A binder for this calcium-binding protein from Streptosporangiaceae had to cover a β-sheet surface where exposed aromatic and aliphatic side chains lie among charged and polar ones. Burying the greasy groups is generally favorable, but a charge stripped of water needs a partner in return. The structures here were modeled, so every effect on binding is a prediction rather than a measurement.

Target sequence: MNLSISRRNGVRALATGALLVISAATAAAPAQAQAQMFTNVTAISGKLSVNAGDVGDNITINVDGNSLVVRNFNDTITAGSFTCTNVDVRTVRCDSAGITSILVNSKGGADTVANNTGLQSRVFLGPGVDVFTGGSARDFVNGDGSSDRILGRGGSDIIIGDAGASDLADGGTGTDFCNAETETSCEGDA

Starting minibinder, 83 residues: DMMKQLKRMMKKLNKLDKKTPDSKDFLKKEIRFLKRIIKKNMRLLKEAEKEKDSKKRKKEMKEVRSLFKDIKEMFADIMKDAQ

Structure prediction before any mutation:
């Protein structure tokens, strides 16, 4: 119960269910964009950028023909550049032309992020108990806070669990460098 | 050469980190993460140069050069984001 306040409802009347939350009211004050719960996606200058909010996200990035498709199953998602279009409130599609890398900032919350593409990624999971699953290319993953599970899969990955007591890193195939409390299929320390 | 380039990038990132306000939290995280990756590549380069088995040294250097290429791309990206 008290924890709902820390999940931020950061706000006052939150109980709960109600809307606490987060959705809420709470807070209607100014600094709005911030505690923002939506995920913003841009595709500019050769980089697909996925910036989530501080709620638990469930993000996938997939290839569909000449497009990159970004979904967040747990929050709304918004196209943030003219190269991207909302397919629906959970799905953004971006033109893949010229995009060679992915940047993900999942921020706080317990997040799940999957890179199902052949593009290299830089992923910042942020605080919270997070899960990352990589694609076939090199992934650079920073777990940041809390205990994370990071699965590099293919490619030669660099996995840094960072802060947190029980990070798990599984490098997968390829030559992987890991720095985590529990490491599997890692060829060296990161 | 590579070690000198890594050191120059580290120096520029240290200056950028100091100049970057805390309100740009994500940019600071990007900078600090790349600094750790650069330090890792510096260690790998030193280890590869000390490897006496020429076949193993060639393999290690191939990995070092691959990571260096990615570091340069990330560095350019961060410097553009900082403008």
């Amino acid at each position: 119960m008290n924890l709902s306040i820390s999940r931020r409802n950061g706000v006052r009347a939150l109980a709960t269910g109600a809307l606490l939350v987060i959705s809420a009211a709470t807070a209607a004050a100014p600094a709005q964009a911030q505690a923002q719960m939506f995920t913003n996606v841009t595709a500019i200058s050769g980089k697909l950028s996925v910036n989530a909010g501080d709620v638990g996200d469930n993000i996938t990035i997939n290839v569909d023909g000449n497009s990159l498709v970004v979904r967040n199953f747990n929050d709304t998602i918004t196209a943030g550049s003219f190269t991207c279009t909302n397919v629906d409130v959970r799905t953004v599609r971006c033109d893949s032309a010229g995009i060679t890398s992915i940047l993900v900032n999942s921020k706080g919350g317990a997040d799940t992020v999957a890179n199902n593409t052949g593009l290299q990624s830089r992923v910042f999971l942020g605080p919270g108990v997070d899960v990352f699953t990589g694609g076939s290319a090199r992934d650079f993953v920073n777990g940041d806070g809390s205990s994370d599970r990071i699965l590099g899969r293919g490619g030669s990955d660099i996995i840094i669990g960072d802060a947190g007591a029980s990070d798990l890193a599984d490098g997968g195939t390829g030559t992987d460098f890991c720095n985590a409390e529990t490491e599997t299929s890692c060829e060296g320390d990161a | 050469d590579m070690m000198k380039q890594l050191k120059r990038m580290m120096k520029k990132l240290n200056k950028l980190d100091k100049k970057t306000p805390d309100s740009k939290d994500f940019l600071k995280k990007e900078i600090r993460f790349l600094k750790r990756i650069i330090k890792k590549n510096m260690r790998l380069l030193k280890e590869a140069e000390k490897e006496k088995d020429s076949k193993k040294r060639k393999k290690e250097m191939k990995e070092v050069r691959s990571l260096f290429k990615d570091i340069k791309e990330m560095f350019a990206d961060i410097m553009k984001d900082a403008q």

The binder laid its second and third helices across the sheet. Each mutant was made from the running best, initially this design, and compared with it.

## Mutant 1: F33W, S66Y, D77Q

Together, F33W, S66Y and D77Q were predicted to impair binding severely. On helix 2, F33 had nestled against target F124, F140, V141, N142 and I160. On helix 3, S66 had hydrogen-bonded to target R138, and D77 had formed salt bridges with target K47 and R122. The mutant could not be placed reliably, so crowding by the larger rings and loss of charge pairing were only possible explanations.

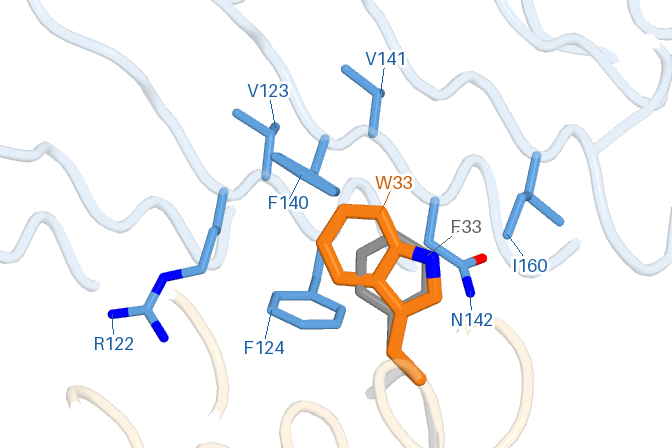
F33W near target F124, F140 and I160, with the old side chain gray, the new one orange and target residues blue. Only one of the repeated predictions is pictured each time, with dashes for its possible hydrogen bonds; a bond that most other predictions lack is treated as absent in the text.

## Mutant 2: K29L, E30M, D70W

The mutant carrying K29L, E30M and D70W scored far below the running best. Binder K29, E30 and D70 had formed salt bridges with target D144, R122 and R138, respectively. L29 and M30 still touched target F124, but the binder shifted, and W70 lay against target S156, I158 and F177, whereas D70 had also met target Q120 and F140. Hydrophobic contact apparently could not replace the charge pairs, though no single substitution could be blamed.

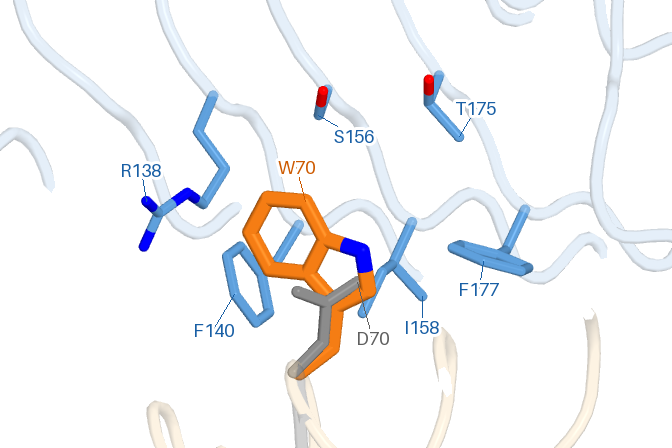
D70W near target R138, F140, I158 and F177, with the old binder laid onto the new pose.

## Mutant 3: F26Q, I37H, E73Q

With F26Q, I37H and E73Q, the design was predicted to bind far more weakly. Along helix 2, F26 had covered target L103, N105 and F124, and I37 had rested on target F140; E73 on helix 3 only grazed target Q120. No dependable complex emerged, but making two hydrophobic contacts polar was a plausible cause.

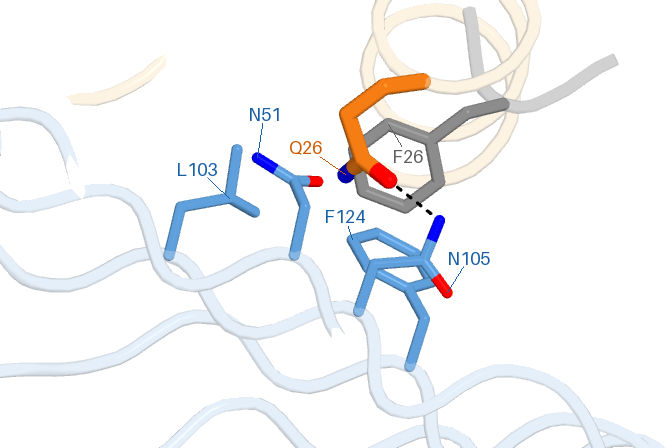
F26Q beside target N51, L103, N105 and F124.

## Mutant 4: E30V, K80T, D81W

Combining E30V, K80T and D81W was predicted to be highly damaging. It removed the carboxylates that paired binder E30 with target R122 and binder D81 with target K47, while K80 had scarcely reached target S45. Those lost salt bridges may have mattered, but the model was too uncertain to show what the new side chains did.

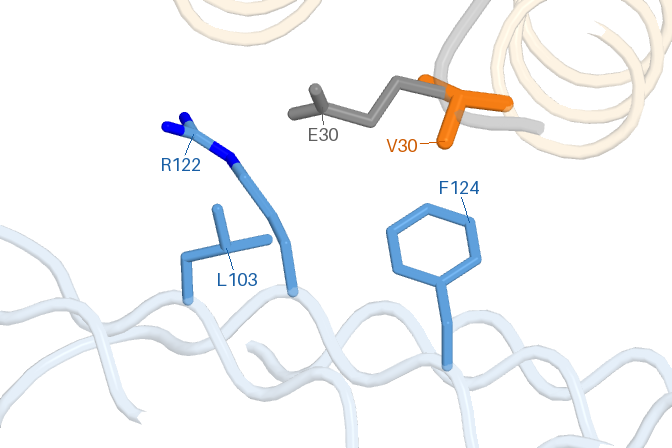
E30V beside target L103, R122 and F124.

## Mutant 5: K46R

K46R was predicted to be tolerated, with no clear gain. Neither side chain at this helix 2 position made lasting contact with the target, and the charge was conserved. The starting design remained the running best.

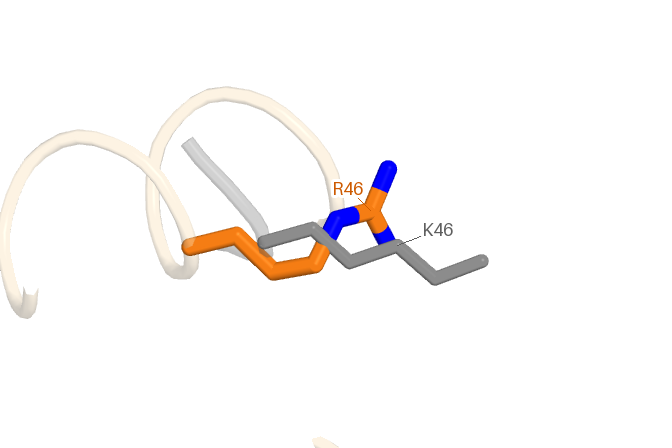
K46R, with no target residue close enough to draw.

## Mutant 6: E30Q

E30Q alone was predicted to improve binding and became the running best. The glutamate had touched target F124 and formed a salt bridge with target R122. Glutamine kept the first contact, hydrogen-bonded to that arginine and also reached target L103. A neutral amide may have been easier to bury beside these hydrophobic residues while still offering a polar group, which the earlier methionine and valine lacked.

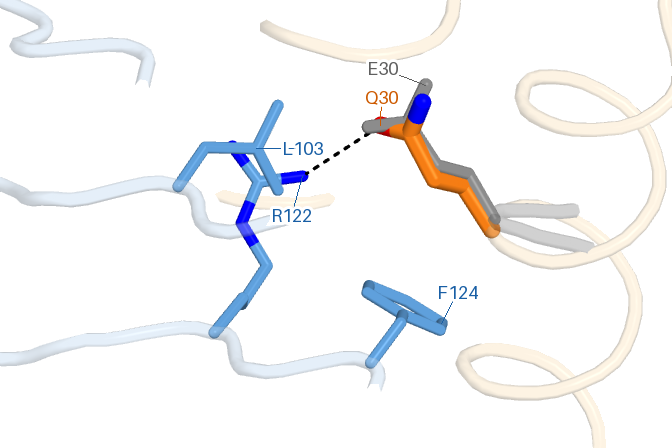
E30Q among target L103, R122 and F124.

## Mutant 7: K39R

The K39R mutant scored about level with the running best and was not kept. This helix 2 position had no steady target partner as either lysine or arginine.

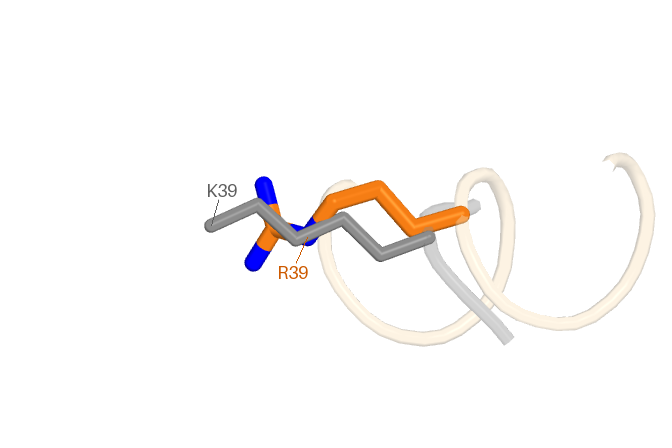
K39R, with no target residue within drawing distance.

## Mutant 8: I37V, K40L, E63F

The design with I37V, K40L and E63F was predicted to bind more tightly, and all three were carried forward. V37 preserved the contact with target F140. Where K40 had touched target F177, L40 also met target I158 and A190. On helix 3, F63 kept the glutamate's contact with target T175 and added target S156 and F177.

Elsewhere, binder R43 gained a hydrogen bond to the backbone of target D189, while Q30 lost its hydrogen bond to target R122 and D77 its packing against target K47. Better hydrophobic coverage around target F177 probably outweighed those losses, although the three substitutions were not separated.

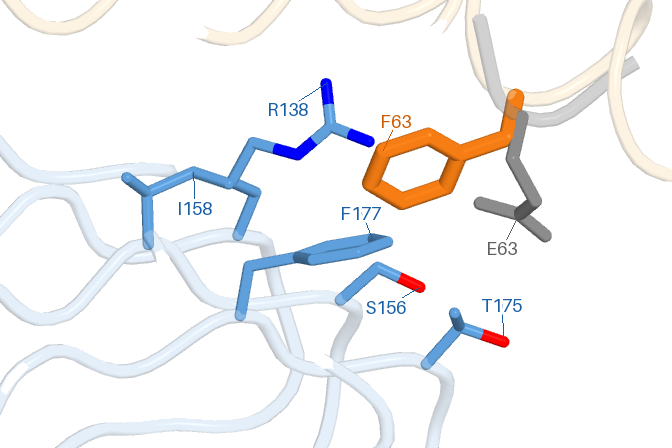
E63F near target S156, I158, T175 and F177.

## Mutant 9: F26Q, V37Y, D70Q

F26Q, V37Y and D70Q were jointly predicted to impair binding greatly. They removed the ring lying on target L103 and F124, put a bulky residue where valine had met target F140, and neutralized the partner of target R138. Any of these could have contributed, and no trustworthy arrangement was found that might distinguish them.

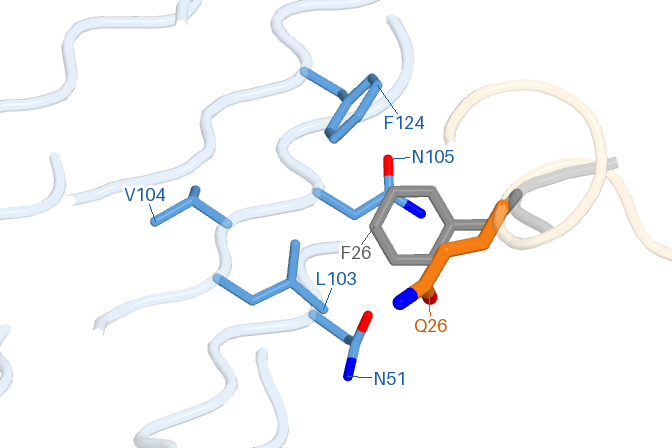
F26Q near target L103, N105 and F124, with the mutant laid onto the earlier design's pose.

## Mutant 10: F26N, R36V, S66Q

The combination of F26N, R36V and S66Q scored far below the running best. N26 hydrogen-bonded to target N51 and N105 but gave up the ring's contacts with target L103 and F124. V36 still touched target I160, as arginine had, whereas Q66 lost serine's hydrogen bond to target R138. The new hydrogen bonds seemingly did not repay what was lost.

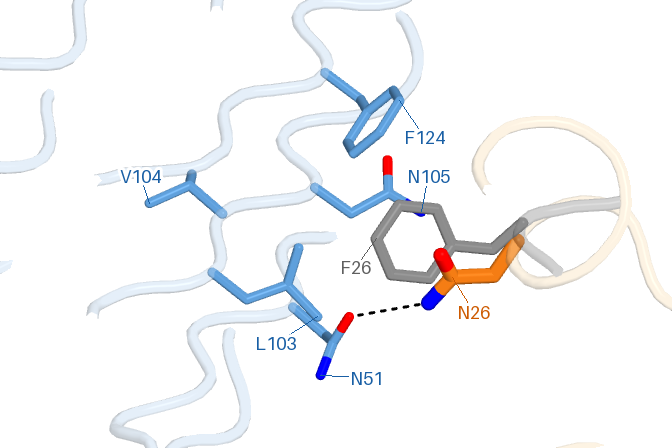
F26N beside target N51, L103, N105 and F124.

## Mutant 11: E49K, F63D, K80E

E49K, F63D and K80E left predicted binding about the same and were not adopted. Position 49 had no steady contact before or after. D63 only brushed target T175, abandoning the ring's contacts with target S156 and F177, and E80 lost the hydrogen bond that K80 now made to target S45. Binder D77 regained its packing against target K47, but the contacts did not clearly explain why the losses cost so little.

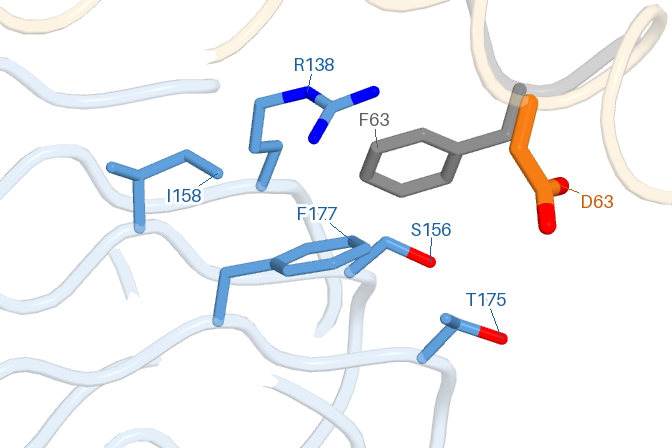
F63D near target S156, T175 and F177.

## Mutant 12: K35R

With K35R, the binder scored much as before, and the running best stood. Neither residue engaged the target steadily from this spot on helix 2, so the exchange presumably had little to alter.

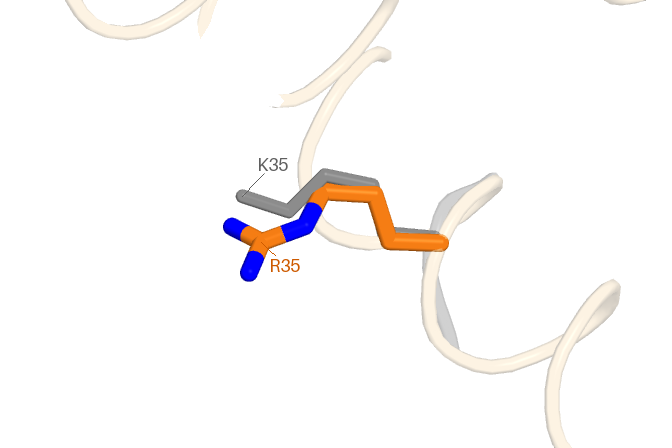
K35R, with no target residue near enough to show.

## Mutant 13: F63D, R65E, K80E

The set F63D, R65E and K80E was predicted to be tolerated but offered no advantage. Again D63 made only glancing contact with target T175, the hydrogen bond to target S45 disappeared, and binder D77 settled against target K47. The charge reversal at position 65 on helix 3 involved no stable target contact.

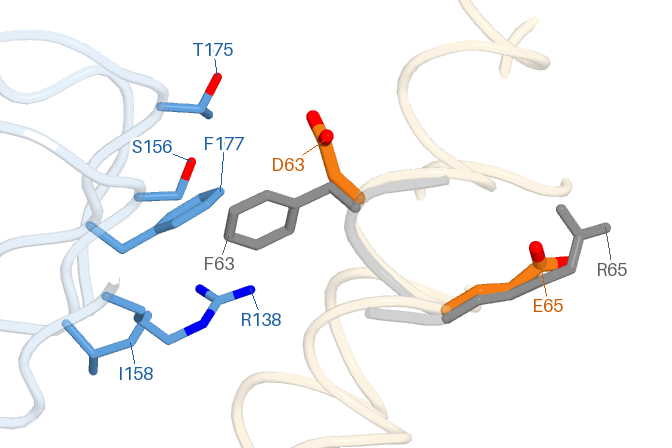
F63D and R65E, with target R138, S156, T175 and F177.

## Mutant 14: F63D, E73M, D81E

The mutant with F63D, E73M and D81E scored on a par with the running best, which was retained. D63 skimmed target R138 and T175, M73 lost a marginal contact with target Q120, and E81 did not maintain the salt bridge to target K47. Binder D77 again packed against that lysine. The charge pair at the end of helix 3 thus looked dispensable in this setting.

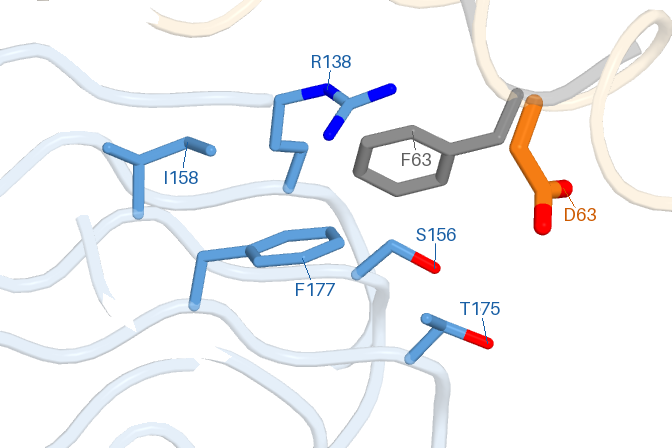
F63D beside target R138, T175 and F177.

## Mutant 15: K19A

K19A was predicted to be neutral and was not carried forward. This helix 1 position had no persistent target contact in either form. The hydrogen bond from binder K80 to target S45 vanished too, another hint that it contributed little.

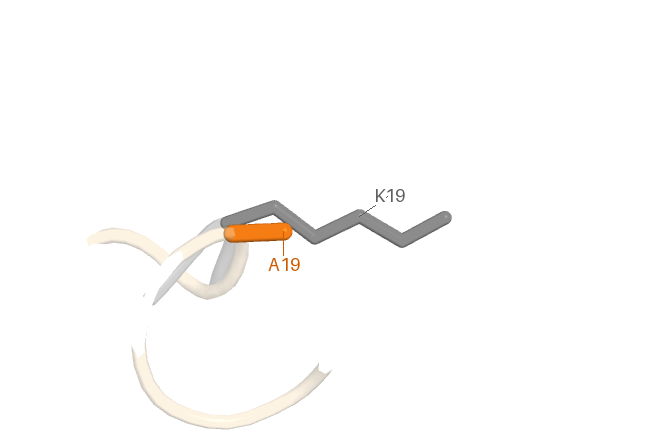
K19A, with no target residue close enough to appear.

## Mutant 16: K39R, F63D, K80E

Introducing K39R, F63D and K80E made no appreciable difference to predicted binding. Position 39 remained without a partner, D63 barely reached target R138, and E80 let go of target S45. This time no contact was gained elsewhere, which suggested that the ring at position 63 was not essential.

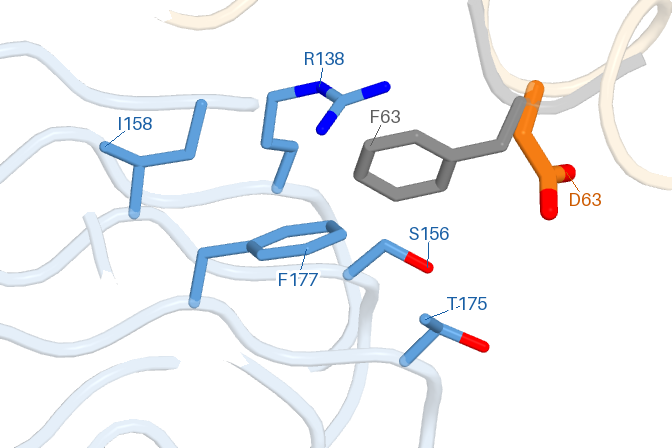
F63D among target R138, S156, I158, T175 and F177.

## Mutant 17: F26I

F26I on its own was predicted to be damaging and was not kept. Isoleucine retained contact with target N105 and F124 but no longer reached target L103; binder K80 also lost its hydrogen bond to target S45. Hydrophobicity alone appeared insufficient here. The broad phenyl ring probably covered the patch better, consistent with the poor showing of the combinations containing glutamine or asparagine at this position.

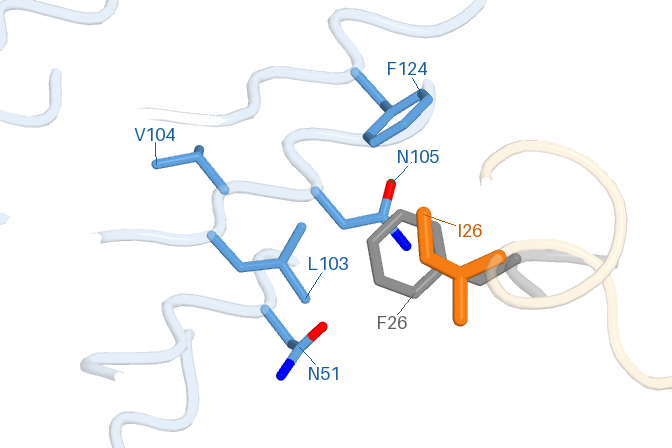
F26I beside target L103, N105 and F124.

## The resulting design

The best design overall was mutant 8, carrying E30Q, I37V, K40L and E63F. It scored far above the start, and its interface was modeled with confidence.

Final sequence: DMMKQLKRMMKKLNKLDKKTPDSKDFLKKQIRFLKRVIKLNMRLLKEAEKEKDSKKRKKEMKFVRSLFKDIKEMFADIMKDAQ

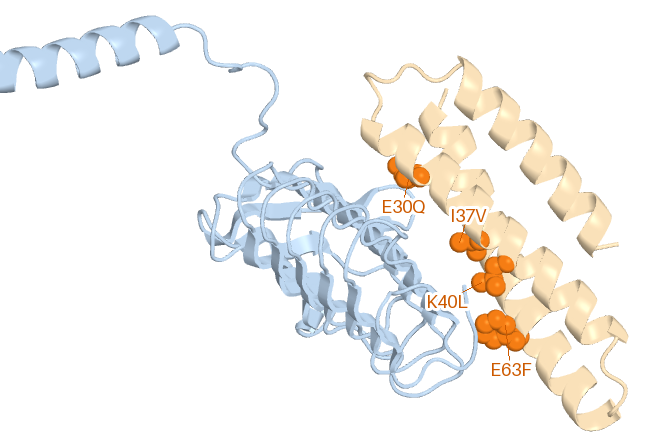
The whole final complex, with the target pale blue, the binder pale orange and side chains that differ from the start as orange spheres.

The predictions favored a hydrophobic stripe along helix 2: phenylalanine at 26 over target L103 and F124, phenylalanine at 33 against target F124, F140 and I160, a compact aliphatic residue at 37, and leucines at 40 and 44 by target F177. From helix 3, L67 and M74 also covered target F140, although they, like L44, were never varied. The preference at 26 had the most direct support.

Around that core, the predictions favored neutral glutamine over glutamate at 30. The best design also retained binder K29 paired with target D144, S66 and D70 with target R138, and D77 with target R122. Positions 63, 80 and 81 appeared more forgiving, and substitutions away from the interface brought no gain. The changes to avoid were replacing the ring at 26 and, on the less direct evidence of combined substitutions, putting larger aromatics at 33, 37, 66 or 70 or removing several salt bridges at once.